Side-chain replacements in a minibinder against a Rhodanobacteraceae acetyltransferase

A loop phenylalanine, accompanied by a nearby proline and glutamate, marked one side of the site studied on this GNAT family N-acetyltransferase from Rhodanobacteraceae. Tyrosines and charged residues lined the other. All structures were computed, and each effect was inferred by comparing modelled interfaces rather than measured.

Target sequence: MTGPADKGLEAADRAGLEAAHVRLLAEARYRASIYLPVMEPGVLDSDAALAELRRLATSGRHARIRILTHDANRAHREGHRLLALVQRLPTAVAIRVPTDETHLHYPSAFTTADDAGAYLFRPVFSRFEAEGSLDAPGQTSRLLAYFDEVWERSEAAWEIRPLGI

Starting sequence of the 63-residue binder: SKAEAMAEMEREVERIMKMPEEEQEEALRELAKKFKPLGIKLSDIGFAILRYRERERRERRRR

Predicted starting complex, target first:
Amino acid sequence: MTGPADKGLEAADRAGLEAAHVRLLAEARYRASIYLPVMEPGVLDSDAALAELRRLATSGRHARIRILTHDANRAHREGHRLLALVQRLPTAVAIRVPTDETHLHYPSAFTTADDAGAYLFRPVFSRFEAEGSLDAPGQTSRLLAYFDEVWERSEAAWEIRPLGI
Amino acid sequence: SKAEAMAEMEREVERIMKMPEEEQEEALRELAKKFKPLGIKLSDIGFAILRYRERERRERRRR
Repeated sequence: MTGPADKGLEAADRAGLEAAHVRLLAEARYRASIYLPVMEPGVLDSDAALAELRRLATSGRHARIRILTHDANRAHREGHRLLALVQRLPTAVAIRVPTDETHLHYPSAFTTADDAGAYLFRPVFSRFEAEGSLDAPGQTSRLLAYFDEVWERSEAAWEIRPLGI
Repeated sequence: SKAEAMAEMEREVERIMKMPEEEQEEALRELAKKFKPLGIKLSDIGFAILRYRERERRERRRR
């Protein structure tokens, strides 16, 4: 089952978007980079998605999940389930908020898996439409380059602290 | 050709990004519908937006 259709990711509704994320994350071997300007309900908060992220976060000493969001207070107030991973597994899962005003206006969301692997992209004009690929190293690398740029000018979301501290 | 479609899509993205922010979402949605039959993916539009924003950021820093 390795044809071009097996490598493509598409979503047209909330359930499809979550299924596409689960499929992307299942392929992740050591890194996931998640840019979610708004951590909204129904996105990356299903049991299946969290199970894949937990598997990745505990898969080895180099495993890294990085999350960028624009409003950590809102995510905390609304109880987004990704925050439990950040709080329980802080050595592998980190969340930051951009400090640069230009970055805080970035309008799209995306997730990449590994350095030269896979991506899922959701444009600003789509509630749940998304498009990506399990095998698109060039596109994945370009998205990751932007993620890294923003990450380096972002600060830890101290409102979301590890449990027991 | 696809190259010609990509170039036109990029020009349209530049035009849309100069519009009032509250009008951009619907304009981008219509652009996506227009170019989908020509093989233009959502990520291609996303990269055009990123390139526009990066160019604008660099111009601000030079002033």

Initially, the binder's second helix lay against that phenylalanine, target Phe125, while its third helix, which included positions 42 to 57, ran from target Glu131 toward Tyr146. Each step was compared with the parent, meaning the best design up to that point.

The first step replaced binder Glu54, which sat near the like charge of target Glu149, with Pro. This left predicted binding about unchanged, and the parent was retained. Pro54 had no steady contact; binder Asp44 gained a hydrogen bond to target Gln139, while binder Arg53 lost one to the backbone of target His105. Any relief of repulsion may have been offset by proline's poor fit in a helix.

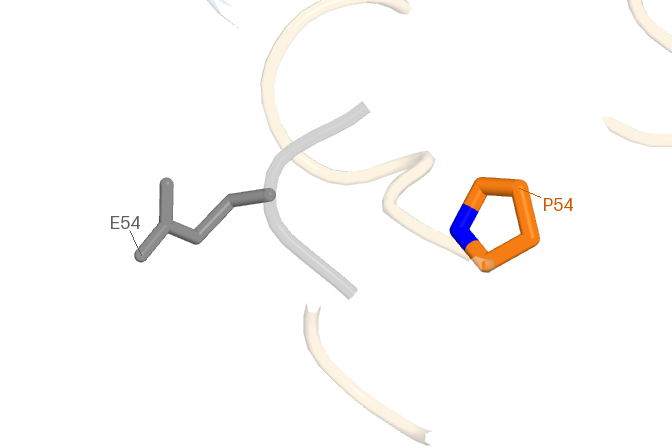
Glu54 to Pro, with the old binder laid onto the new pose and the old side chain gray and the new orange; target residues, blue in close-ups, are too distant to appear here. Only one of the repeated predictions is pictured each time, with dashes for its possible hydrogen bonds; some don't hold up in repeat predictions, and the text doesn't count them.

The next step combined Leu42 to Lys, Ser43 to Asn and Glu54 to Gln. Binder Leu42 had rested on target Pro123, Phe125 and Glu131, with a backbone hydrogen bond to the last, and Ser43 had only grazed the target. With these replacements, the modelled complex held about as before, and the parent stayed. Lys42 formed a salt bridge with target Glu129, Asn43 hydrogen-bonded to target Tyr119, and Gln54 to target Glu149. These polar gains perhaps only compensated for lost nonpolar contact.

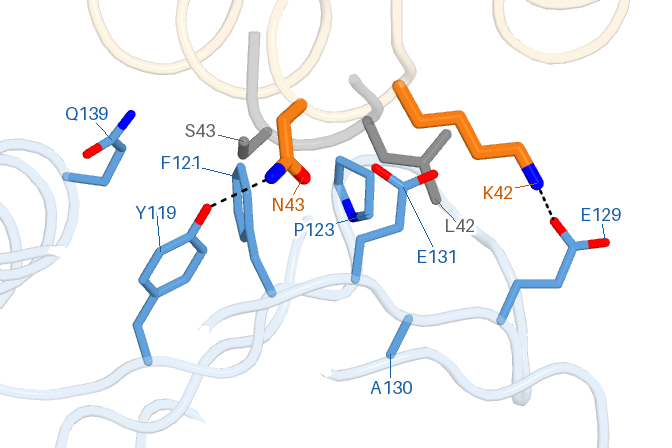
Leu42 to Lys and Ser43 to Asn, near target Tyr119, Pro123, Glu129 and Glu131.

Binder Gly46, in faint contact with target Phe121, was then changed to Lys. The predicted advantage went to the parent by a wide margin. The variant could not be placed reliably, possibly because this face of the helix left no room for a long, charged side chain.

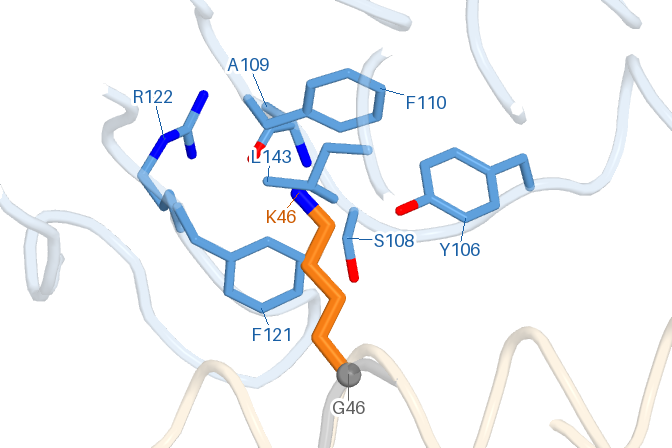
Gly46 to Lys, laid onto the parent's pose near target Tyr106, Ser108 and Phe121.

Leu42 to Lys was next joined by Gly46 to Tyr and Phe47 to Tyr. Binder Phe47 had lain against target Gln139, Arg142 and Leu143. The set weakened predicted binding and was dropped. Its placement was uncertain; crowding at position 46 would fit the preceding step, although no replacement was isolated.

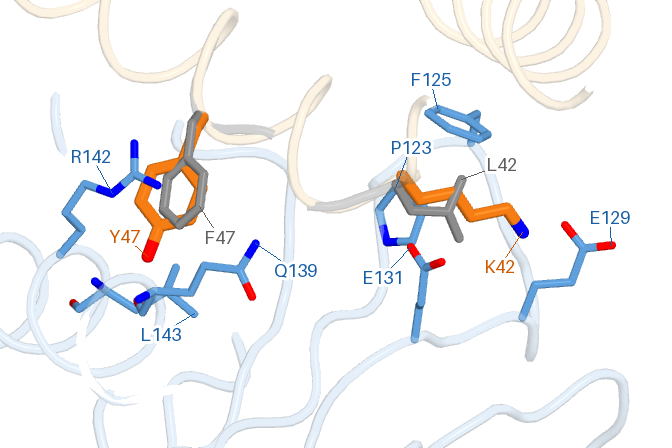
Phe47 to Tyr and Leu42 to Lys, laid onto the parent's pose near target Phe125, Glu131 and Arg142.

Binder Arg57, salt-bridged to target Glu149, was changed to Lys. The modelled complex remained about as stable, so the parent stood. Lys57 paired with target Asp100 and touched Thr102, but also approached the like charge of target Arg153. One ion pair had apparently been traded for another.

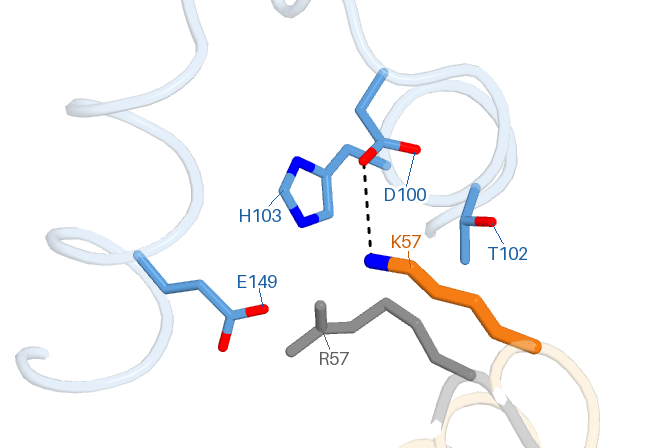
Arg57 to Lys, near target Asp100, Thr102, His103 and Glu149.

Leu42 to Asn altered the binder's contact with target Pro123, Phe125 and Glu131 on its own. The predicted comparison favored the parent. No dependable binding arrangement emerged, and a short polar side chain may have covered this patch less well than leucine or the long stem of lysine.

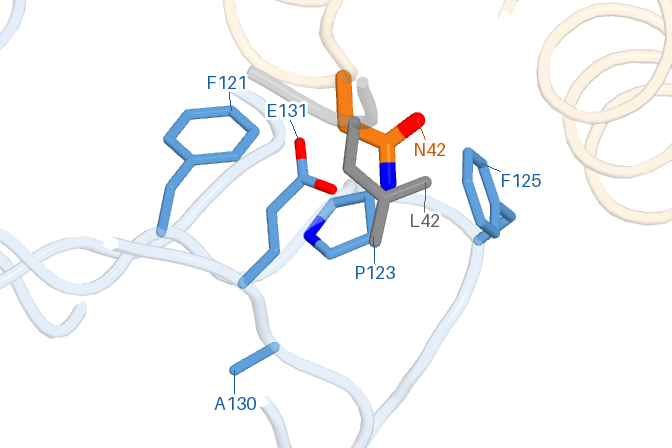
Leu42 to Asn, near target Phe121, Pro123, Phe125 and Glu131.

Phe47 to Asp removed the binder ring beside target Gln139, Arg142 and Leu143. Predicted binding was essentially unchanged, and the parent was kept. Asp47 merely brushed target Gln139 and Arg142, while binder Arg51 no longer sat near the like charge of Arg142. The ring thus seemed dispensable, or its loss was balanced by reduced repulsion.

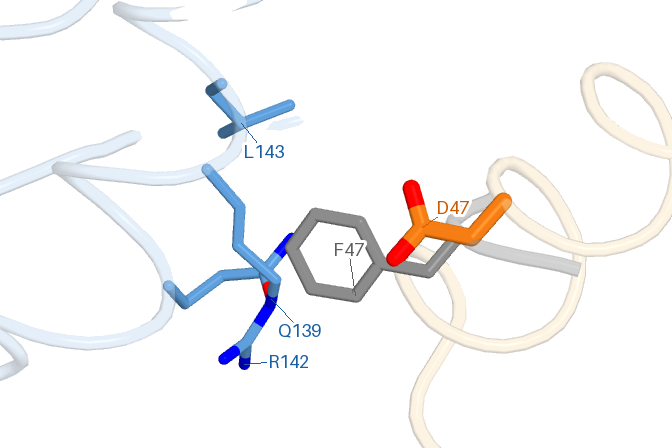
Phe47 to Asp, near target Gln139, Arg142 and Leu143.

Binder Arg53, which hydrogen-bonded to the backbone of target His105 and leaned on Pro107, became Lys. The complex was predicted to hold much as before, leaving the parent in place. Lys53 lay against target Tyr106, and binder Met17 and Glu21 reached target Pro107 and His105, respectively. The arginine's hydrogen bond appeared replaceable.

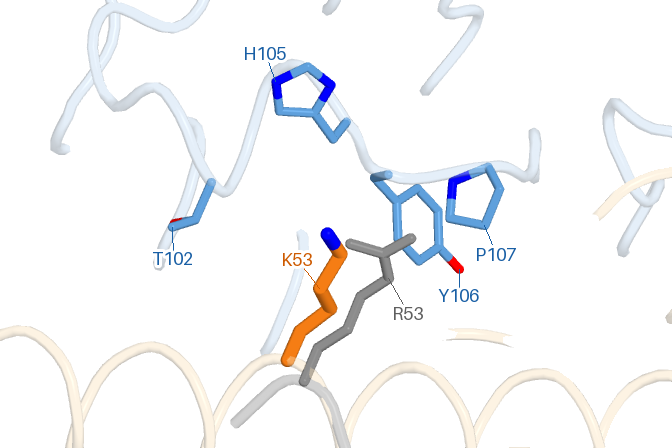
Arg53 to Lys, near target Thr102, His105, Tyr106 and Pro107.

Ser43 to Trp enlarged a binder residue that had only skimmed target Tyr119, Phe121, Glu131 and Gln139. The parent had the predicted advantage. The variant's position on the target was unresolved, perhaps because the fused rings were too bulky for the space.

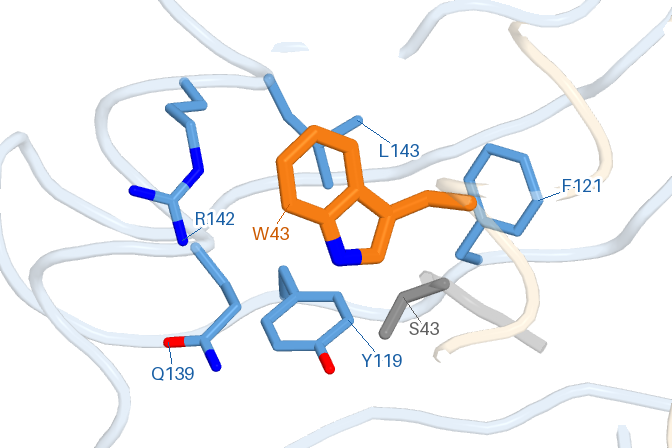
Ser43 to Trp, near target Tyr119, Phe121, Gln139, Arg142 and Leu143.

Binder Leu50, which touched target Tyr106 and Tyr146, was shortened to Val. This made little difference to predicted binding and was not carried forward. Val50 reached only Tyr106, but binder Asp44 gained a salt bridge with target Arg142, which may have offset the loss.

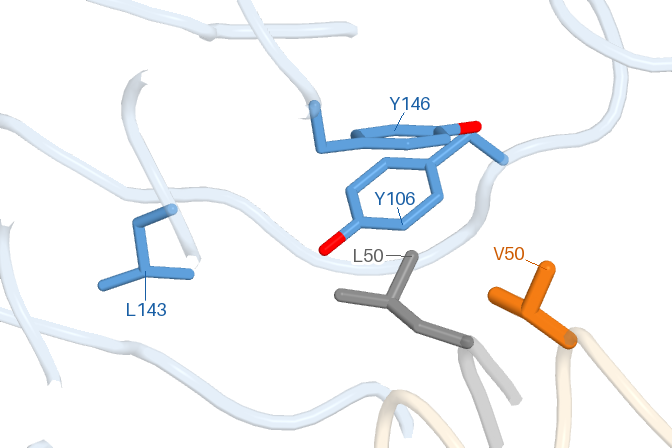
Leu50 to Val, near target Tyr106, Leu143 and Tyr146.

Ile45 to Met was paired with Phe47 to His. The old binder residues had contacted target Phe125 and the patch around Arg142, respectively. Owing to the pair, the modelled complex weakened, and the parent remained. No reliable placement was found. Because position 47 had tolerated Asp, the loss of Ile45 was a plausible but unproven cause.

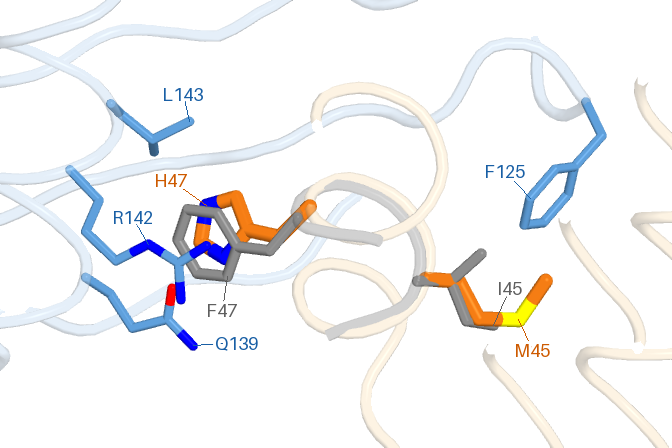
Phe47 to His and Ile45 to Met, near target Phe125, Gln139, Arg142 and Leu143.

Glu25 to Tyr, Arg53 to Met and Glu54 to Ile were then introduced together. Binder Glu25 had touched target Phe125, Arg53 had engaged target His105 and Pro107, and Glu54 had faced target Glu149. The variant held a large predicted advantage and became the parent. Tyr25 spanned target Pro107, Val124 and Phe125; Met53 lay against target Thr102, Tyr106 and Tyr146; and Ile54 also met Tyr146. Binder Glu21 gained a hydrogen bond to target His105, although several binder contacts with Phe125 disappeared. Covering rings and other nonpolar surface with uncharged side chains probably helped, but the credit could not be divided.

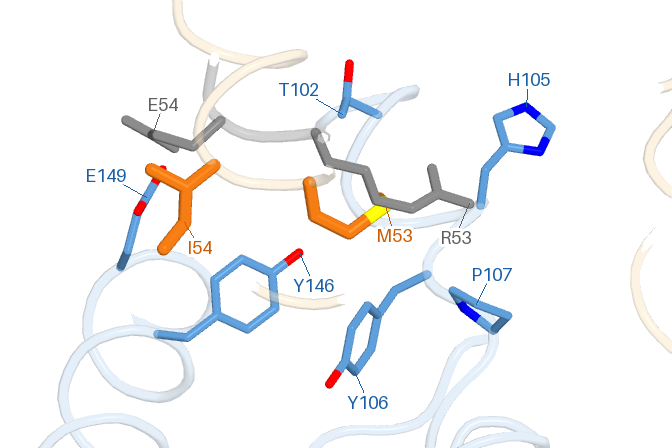
Arg53 to Met and Glu54 to Ile, near target Thr102, Tyr106, Tyr146 and Glu149.

The following step combined Glu21 to Leu with Leu42 to Gln. In the new parent, Glu21 hydrogen-bonded to target His105, and Leu42 touched target Pro123, Glu129 and Ala130. The pair greatly weakened predicted binding and was discarded. Leu21 still touched His105 but could not hydrogen-bond through its side chain. Gln42 kept the backbone bond to target Glu131, while binder Ile49 lost target Pro123. Either the missing hydrogen bond or the added polarity beside Pro123 could have contributed.

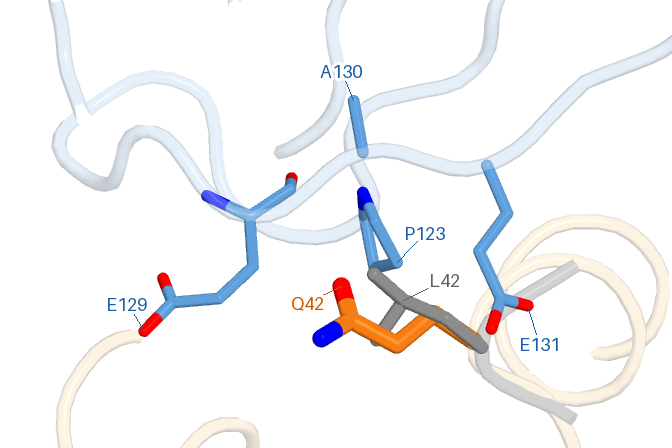
Leu42 to Gln, near target Pro123, Glu129, Ala130 and Glu131.

Ser43 to Phe was tried with Leu50 to Glu. In this parent, Ser43 hydrogen-bonded to target Glu131, and Leu50 touched target Tyr106 and Tyr146. Owing to these replacements, the modelled complex strengthened, and the variant became the parent. Phe43 nestled against target Tyr119, Gln139, Arg142 and Leu143, whereas Glu50 retained only Tyr146. Binder Arg29 also gained a salt bridge with target Glu129. A single ring may have fitted where tryptophan had not, though the backgrounds differed and Phe43 was not tested alone.

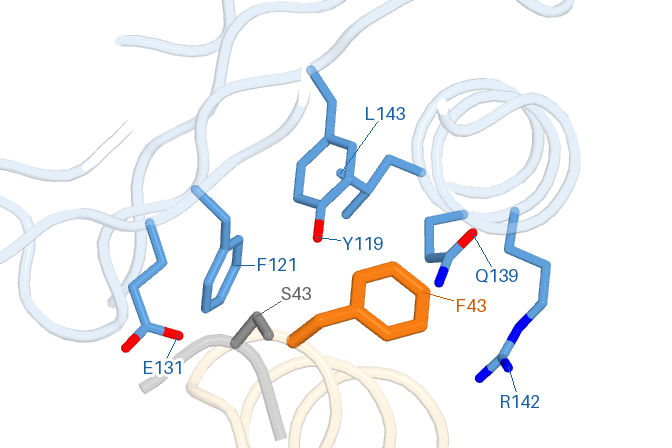
Ser43 to Phe, near target Tyr119, Gln139, Arg142 and Leu143.

Glu21 to Asn, Ile49 to Tyr and Glu50 to Met came next. Binder Glu21 had bonded to target His105, Ile49 had rested on target Tyr106 and Pro107, and Glu50 on target Tyr146. The prediction strongly favored the parent, which was retained. The binder shifted, Asn21 had no lasting contact, Tyr49 met target Pro107 and Val124, and Met50 touched target Tyr106 and Tyr146. Binder Met17 and Leu28 left Pro107, and binder Glu26 lost its salt bridge with target Arg127. The larger residue at 49 may have displaced the binder, with the lost His105 bond adding to the cost.

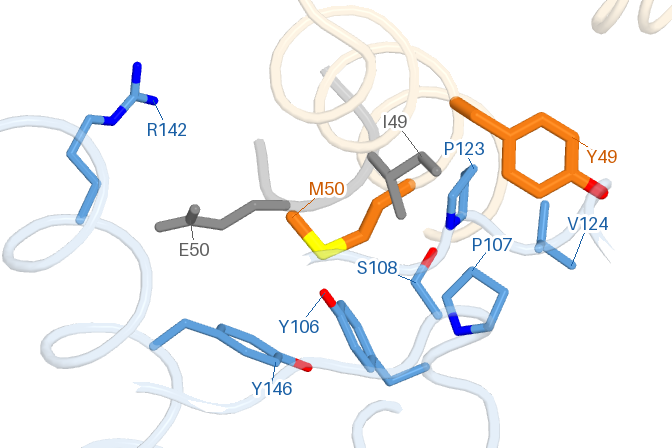
Ile49 to Tyr and Glu50 to Met, near target Tyr106, Pro107, Val124 and Tyr146.

Binder Leu42, now against target Pro123, Ala130 and Glu131, was replaced by Tyr alone. This strengthened predicted binding and gave a new parent. Tyr42 preserved those contacts and the backbone bond to Glu131 while extending to target Phe121 and Glu129, and binder Lys36 gained a salt bridge with Glu131. The broad ring probably covered this partly nonpolar patch more fully.

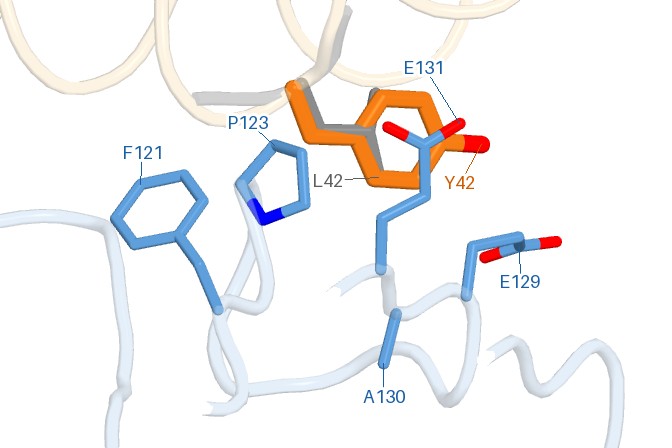
Leu42 to Tyr, near target Phe121, Pro123, Glu129, Ala130 and Glu131.

Tyr25 to Glu and Met53 to Arg, both reversions, were combined with Phe43 to Gln. The old binder residues had covered the target around Val124, Tyr106 and Tyr119, respectively. With these replacements, the modelled complex weakened sharply, and the parent was kept. The binder moved, leaving Glu25 with only target Phe125 and Arg53 with only target Pro107. Gln43 touched target Phe121, Gln139 and Leu143 but not Tyr119 or Arg142, and binder Glu21 lost its bond to target His105. The result supported the joint value of the replaced side chains without ranking them.

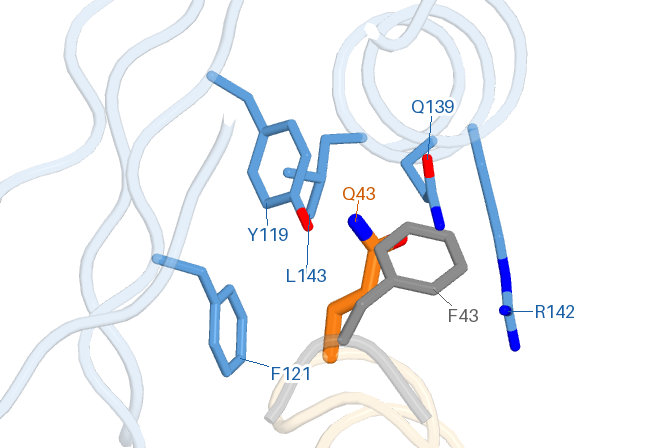
Phe43 to Gln, near target Tyr119, Phe121, Gln139, Arg142 and Leu143.

The best design overall carried Tyr25, Tyr42, Phe43, Glu50, Met53 and Ile54. Its interface was modelled with confidence, and it was predicted to bind far better than the starting design.

Final sequence: SKAEAMAEMEREVERIMKMPEEEQYEALRELAKKFKPLGIKYFDIGFAIERYMIRERRERRRR

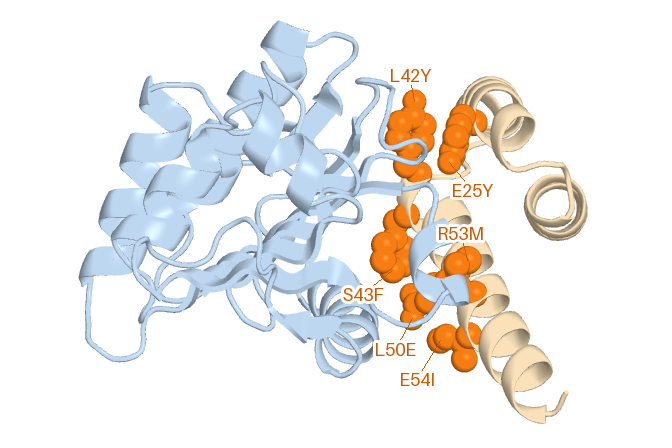
The final complex, with the target pale blue, the binder pale orange and the side chains that differ from the start as orange spheres.

Taken together, the predictions favored aromatic side chains at binder position 25, over target Pro107, Val124 and Phe125; at 42, beside target Phe121 and Pro123, with its backbone bonded to Glu131; and at 43, against target Tyr119 and Leu143. They also favored nonpolar residues at binder positions 53 and 54, around target Tyr146. Only Tyr42 was isolated as an improvement. Binder Glu21, bonded to target His105, along with Ile45 and Ile49, appeared worth keeping, though these were changed only in combinations. Positions 47, 50 and 57 tolerated some variation. The predictions disfavored large side chains at binder position 46, tryptophan at 43 and asparagine at 42, and gave no clear reward for polar contacts gained at the expense of nonpolar cover.